# A nanobody against the cyanophage Pam3 plug protein gp18

Let's begin with the surface the nanobody covered. On our target, the cyanophage baseplate Pam3 plug gp18 domain-containing protein, it was a largely hydrophobic patch of strands and loops, bordered by an acidic loop carrying a methionine.

The target's sequence: MIDMNLLARSQEFDIQLSGVNYHLSVTYRGPAGWTLDIMTQDKELILAGIPIVSGVDILEQYQYMGFKGSLFFVCEDMEDELSYEQFGVRNKLYFKTIDG

The starting nanobody: EVQLVESGGGVVQPGGSLRLSCAASGFTFSTSPMYWYRQAAGIERELIASILSDDLTRYVKSVKGRFTISRDNSENTMYLQMNSLRAEDTGLYYCAKLAGLGGFRRLNSPRANLYWGQGTLVTVSS

Computed backbone of the complex, before any changes:
């Protein structure tokens, strides 16, 4: 898995899954925690408002849309899942591409 | 059909050790996130450890440094090594796997959709 090296703030960045580029946006929503938007390379929205939930493959239920990879949110202390300050520090977003 | 069978529970003194096993079948084990939960009497099940597809492991604070989750993909078996056991570790221990499209639900939520084993009892008594 590849650590995205994010910061403890709302931000946008790119990833590549099996040669396909995506633009991602992570946003802090307060008590609801963090959400993810997935866009095309040209910033056209594909999916919005996906809850960033720890310990699961966030993309699993969207594989029918052609995503060739996995996205995991991993917390050093599972109790801190909703923390603003720990995002990118102790709570990290990882991706894994299918390089078949 | 997904099957999960826990074993290795028993009675131990405080400070002792146990190794729990979870025999798994009916799914692709090596790529599936797997979890350990425990339940003390009168309390909801709580997530205590997780192991992801690349064998990344995470723990709740109450067991971190004392418990180690691992798996052997050639045997389709997950383990929980429990060291420095305390009386508060007494309970029924379950292995678990996500059922279907459960990715929107937090793993400690009662609405998380999981397959469970039958559980194995761990008793830590003086």

Every structure and binding change here was predicted by computation, and none was observed. Numbering runs sequentially along each chain, without an antibody scheme.

The binder's CDR1 and CDR3 met the target loop around G55 and V56. CDR2 lay against the target's F72–C75 strand, and framework residues faced the acidic stretch from E76 to D80. Each candidate was made from the best design so far, the working design, and compared with it.

## S50→G and F104→H

Consider S50→G with F104→H. In CDR2, S50 grazed target M78, while F104 in CDR3 rested on target P51, Q61 and Y62. Predicted affinity was lowered. The candidate could not be placed reliably, so contacts could not tell us which edit mattered.

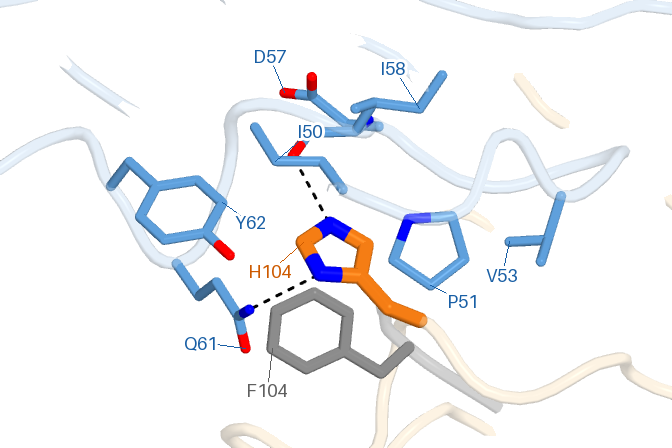
F104→H near target P51, Q61 and Y62, with the old side chain gray, the new one orange and target residues blue. The close-ups each come from a single predicted structure, whose polar contacts are dashed; the text follows the consensus of the predictions, so the two can differ.

## Y35→W and D54→E

Y35 in CDR1 hydrogen-bonded to the backbone of target G55. D54 in CDR2 touched target M1 and formed a salt bridge with target K96. In this variant, modelled recognition was far poorer, and the pose uncertain. Tryptophan lacks tyrosine's hydroxyl, a plausible cause, though the edits were not separated.

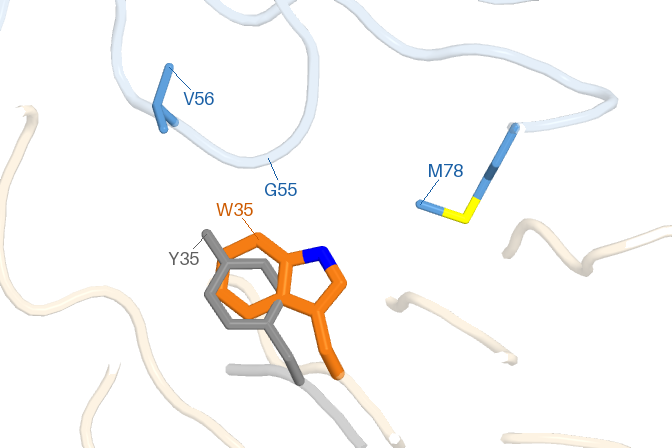
Y35→W beside target G55, V56 and M78.

## F104→T and L107→M

Both edits fell in CDR3, where F104 met target P51, Q61 and Y62, and L107 lay on target G55 and V56. Computed binding suffered badly, and no dependable pose emerged. Flexible methionine may have fitted less snugly than leucine, but threonine could also have contributed.

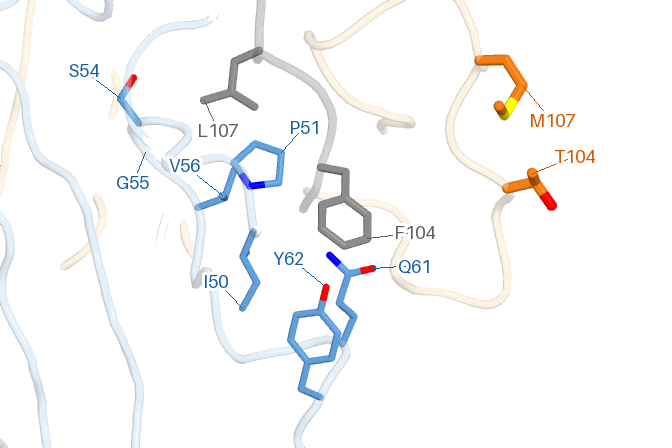
F104→T and L107→M laid onto the earlier pose, with target P51, G55, V56 and Q61.

## L107→S

Here L107, on target G55 and V56, changed alone. Predicted affinity declined steeply. Without a trustworthy complex, we can only infer that small, polar serine failed to replace leucine's hydrophobic cover over that loop.

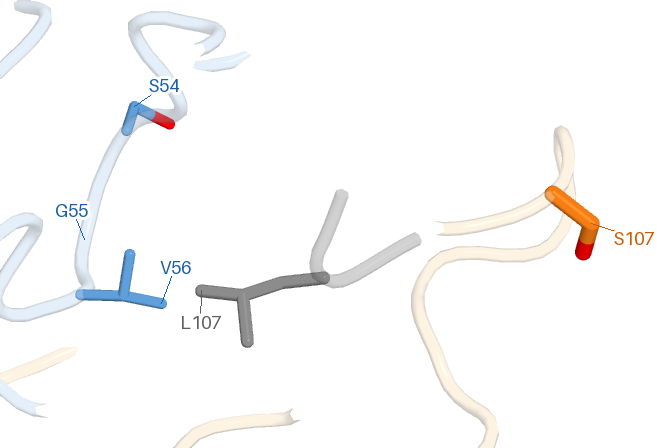
L107→S laid onto the earlier pose, beside target S54, G55 and V56.

## Y35→T

Threonine replaced the tyrosine that bonded to the backbone of target G55. So here's the deal: this candidate was predicted to bind far worse. Its placement was unclear. Threonine also has a hydroxyl, but probably on too short a side chain to reach.

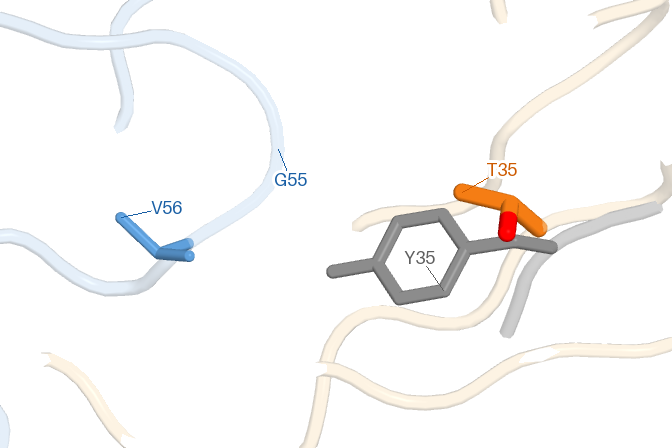
Y35→T beside target G55 and V56.

## P33→G and Y35→L

Consider two CDR1 edits, at P33, which brushed target G55 and F72, and Y35, with its bond to target G55. Expected affinity was greatly lowered, with no settled pose. Leucine's side chain cannot hydrogen-bond, and glycine may have loosened the loop.

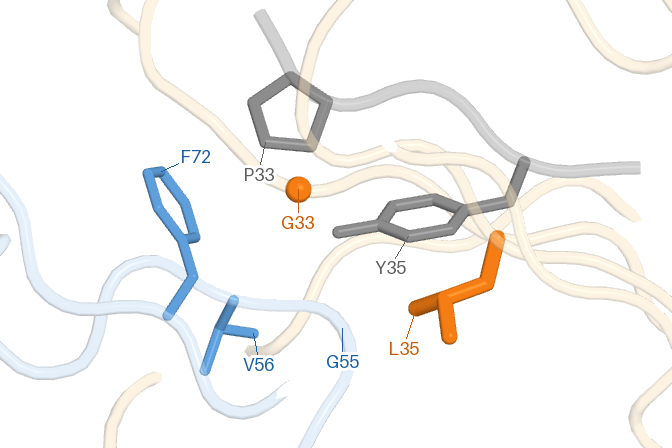
P33→G and Y35→L near target G55, V56 and F72.

## D54→Y and G103→F

D54 contacted target M1 and K96, while G103 in CDR3 only skimmed target Q61. In this variant, predicted recognition was much poorer. The geometry remained unresolved, though either new ring might have crowded a place that had held something smaller.

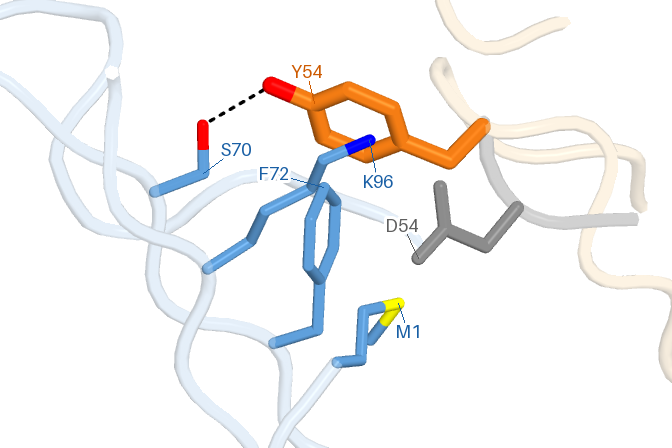
D54→Y near target M1, F72 and K96.

## R58→F and F104→W

R58 in CDR2 lay along target V74, C75, E76 and M78, hydrogen-bonding to the C75 backbone. F104 sat on target P51, Q61 and Y62. Modelled binding suffered heavily, and no reliable arrangement was found. Phenylalanine could not have kept arginine's hydrogen bond, which may account for some of the loss.

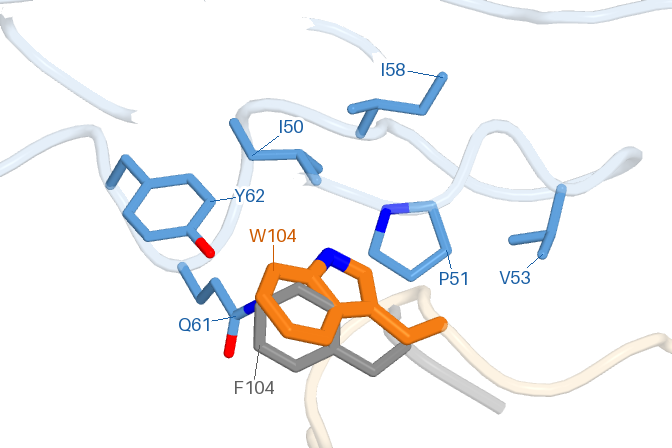
F104→W near target P51, Q61 and Y62.

## R58→Q and F104→W

The same two residues changed: the arginine bonded to target C75 and the phenylalanine on target P51, Q61 and Y62. Predicted affinity improved greatly, and both edits entered the working design.

Q58 kept the backbone bond and the packing on target V74 and M78. W104 rested on target P51, and binder L56 gained contact with target Y94. This candidate differed from the previous one only at position 58, so glutamine was clearly favored over phenylalanine, probably as a slender hydrogen-bonding partner. The gain over the start, however, belonged to the pair.

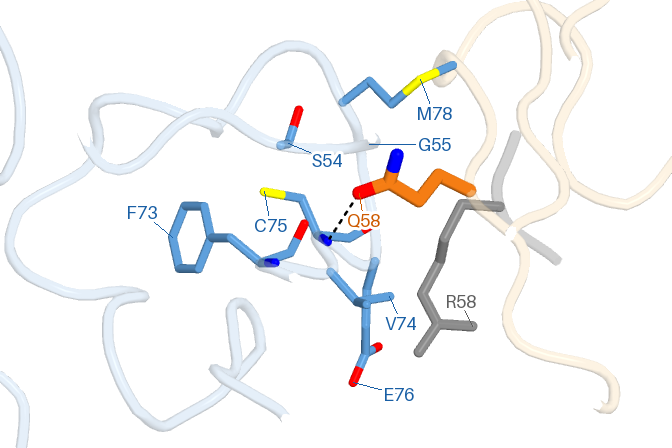
R58→Q beside target V74, C75, E76 and M78.

## Q58→W and Y59→K

Q58 held target V74, C75 and M78, while its CDR2 neighbor Y59 bonded backbone to backbone with target M78. Put simply, this candidate was computed to bind far worse. Its pose was doubtful. A bulky ring at 58 again seemed a likely problem, although the lysine could share the blame.

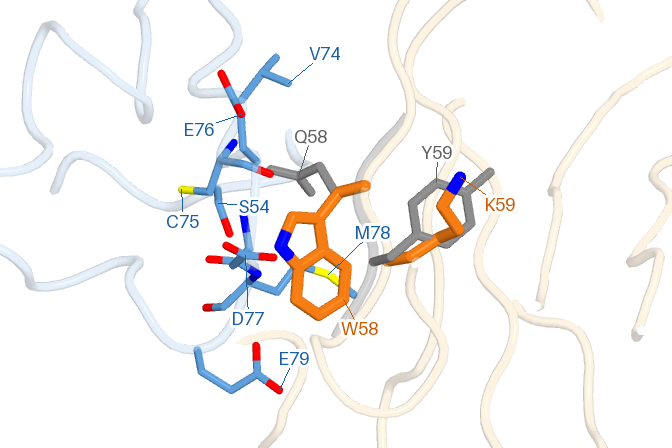
Q58→W and Y59→K laid onto the earlier pose, with target V74, C75 and M78.

## L52→G and L56→R

Consider replacing two CDR2 leucines: L52, on target G55 and F72, and L56, on target M1 and Y94. Predicted affinity was sharply lowered, leaving no credible pose. Presumably hydrophobic packing was lost, since one edit removed a side chain and the other introduced a charge.

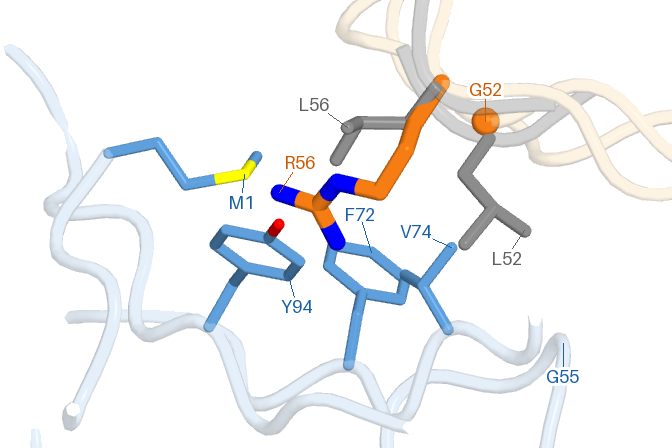
L52→G and L56→R laid onto the earlier pose, with target M1, G55, F72 and Y94.

## L52→I

The leucine on target G55 and F72 became its isomer. In this variant, modelled recognition was better, and the working design took on I52.

Isoleucine kept both contacts and added target V74, suggesting that its branching suited this hydrophobic patch. Meanwhile, binder P33 lost target F72, binder W104 lost target P51, and binder D54 lost its salt bridge to target K96. Those contacts were apparently dispensable.

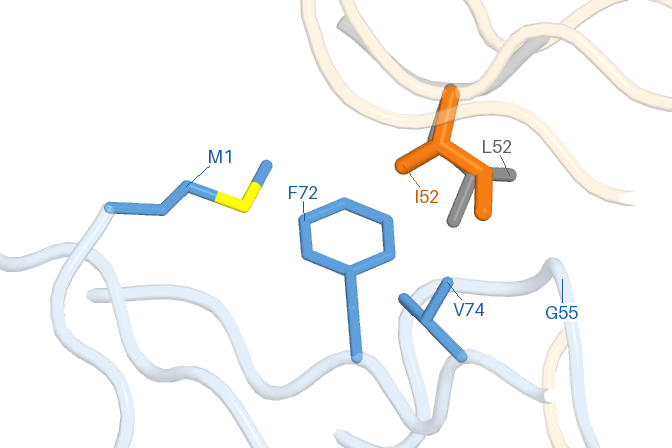
L52→I among target M1, G55, F72 and V74.

## I52→F and W104→Y

I52 touched target G55, F72 and V74, and W104 now leaned on target Q61. With these edits, predicted binding suffered. F52 retained only target F72, whereas Y104 reached target P51 and Q61. That pointed toward a poorer fit at 52, without isolating it.

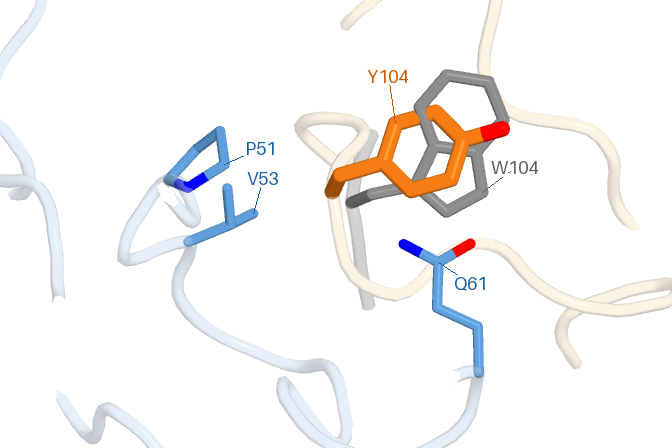
W104→Y near target P51, V53 and Q61.

## Y35→K and R105→S

Y35 still bonded to target G55, and R105 in CDR3 made glancing contact with target V53. For this variant, computed affinity declined severely, and the binder's position was uncertain. Flexible, charged lysine was probably a poor substitute for tyrosine, though the serine's share remained unknown.

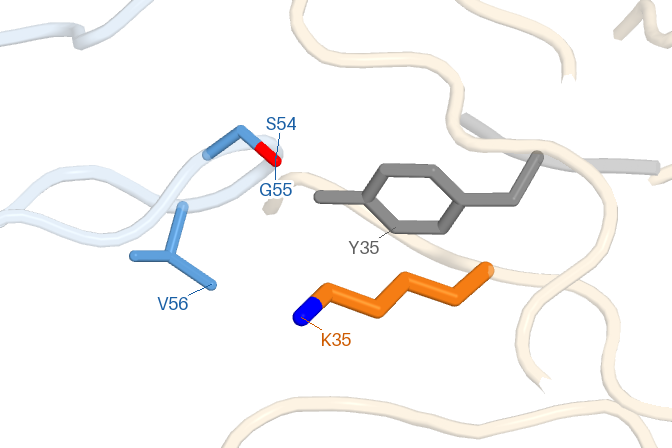
Y35→K beside target S54, G55 and V56.

## W104→N

A small amide replaced the large ring on target Q61. So here's the deal: the candidate was predicted to bind about the same, and the working design kept W104.

N104 made no lasting target contact. Binder R105 gained a salt bridge with target E60, while binder R106 lost its bond to the backbone of target I52 and its packing on target E81. Either the ring contributed little, or the new salt bridge offset the losses.

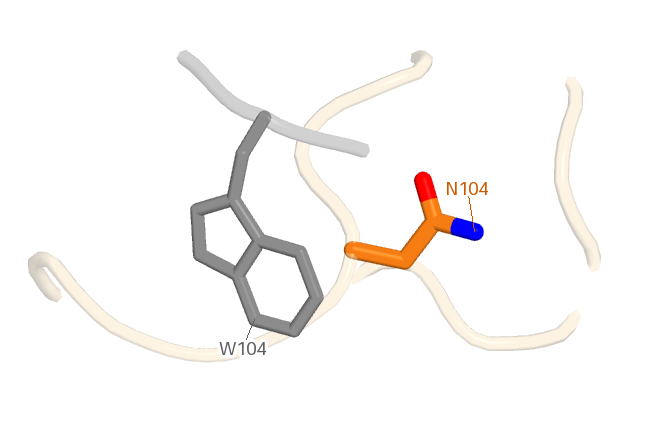
W104→N with the old binder laid onto the new pose, and no target residue near enough to draw.

## I52→E

Consider glutamate in place of binder I52, which lay against target G55, F72 and V74. Predicted affinity was greatly lowered.

E52 bonded to the backbone of target V56 and touched target V56 and F72, but no longer G55 or V74. Putting a charge against this hydrophobic patch was probably costly. Elsewhere, binder L56 lost target Y94, binder K61 lost target E79, and binder E46 came near that same acidic residue. The return of the salt bridge from binder D54 to target K96 did not compensate.

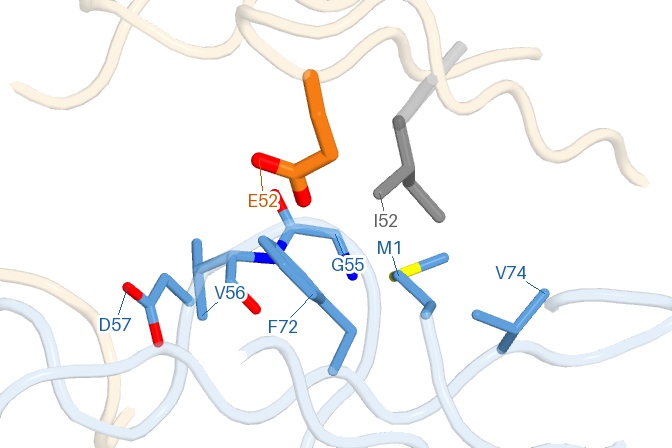
I52→E among target G55, V56, F72 and V74.

## The design with L52→I, R58→Q and F104→W

The best design overall carried these three edits. It was predicted to bind far better than the start, with a confidently modelled interface.

Its sequence: EVQLVESGGGVVQPGGSLRLSCAASGFTFSTSPMYWYRQAAGIERELIASIISDDLTQYVKSVKGRFTISRDNSENTMYLQMNSLRAEDTGLYYCAKLAGLGGWRRLNSPRANLYWGQGTLVTVSS

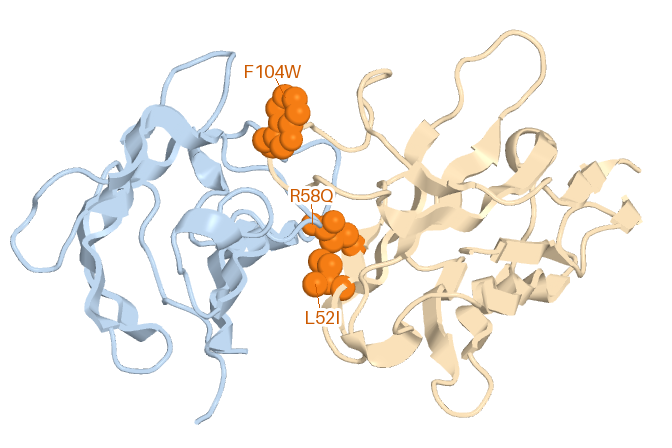
The whole final complex, with the target pale blue, the binder pale orange and the side chains changed from the start as orange spheres.

So what did this target want? Around its G55 and V56, the predictions favored a binder with tyrosine at 35 to reach the backbone and leucine at 107 for hydrophobic cover. Along its F72–C75 strand, they favored branched, nonpolar isoleucine at binder position 52 and hydrogen-bonding glutamine at 58, with binder L56 on target M1 and Y94. Binder K61, K64 and R106 paired with the acidic loop, and binder L47 and V60 packed on target M78, though none of these was varied.

Position 104 appeared more forgiving, since asparagine roughly matched tryptophan. The predictions argued against replacing binder Y35, putting a small polar residue at 107, or placing an acid at 52. With less certainty, because those edits came in pairs, they also disfavored aromatic rings at 52 and 58.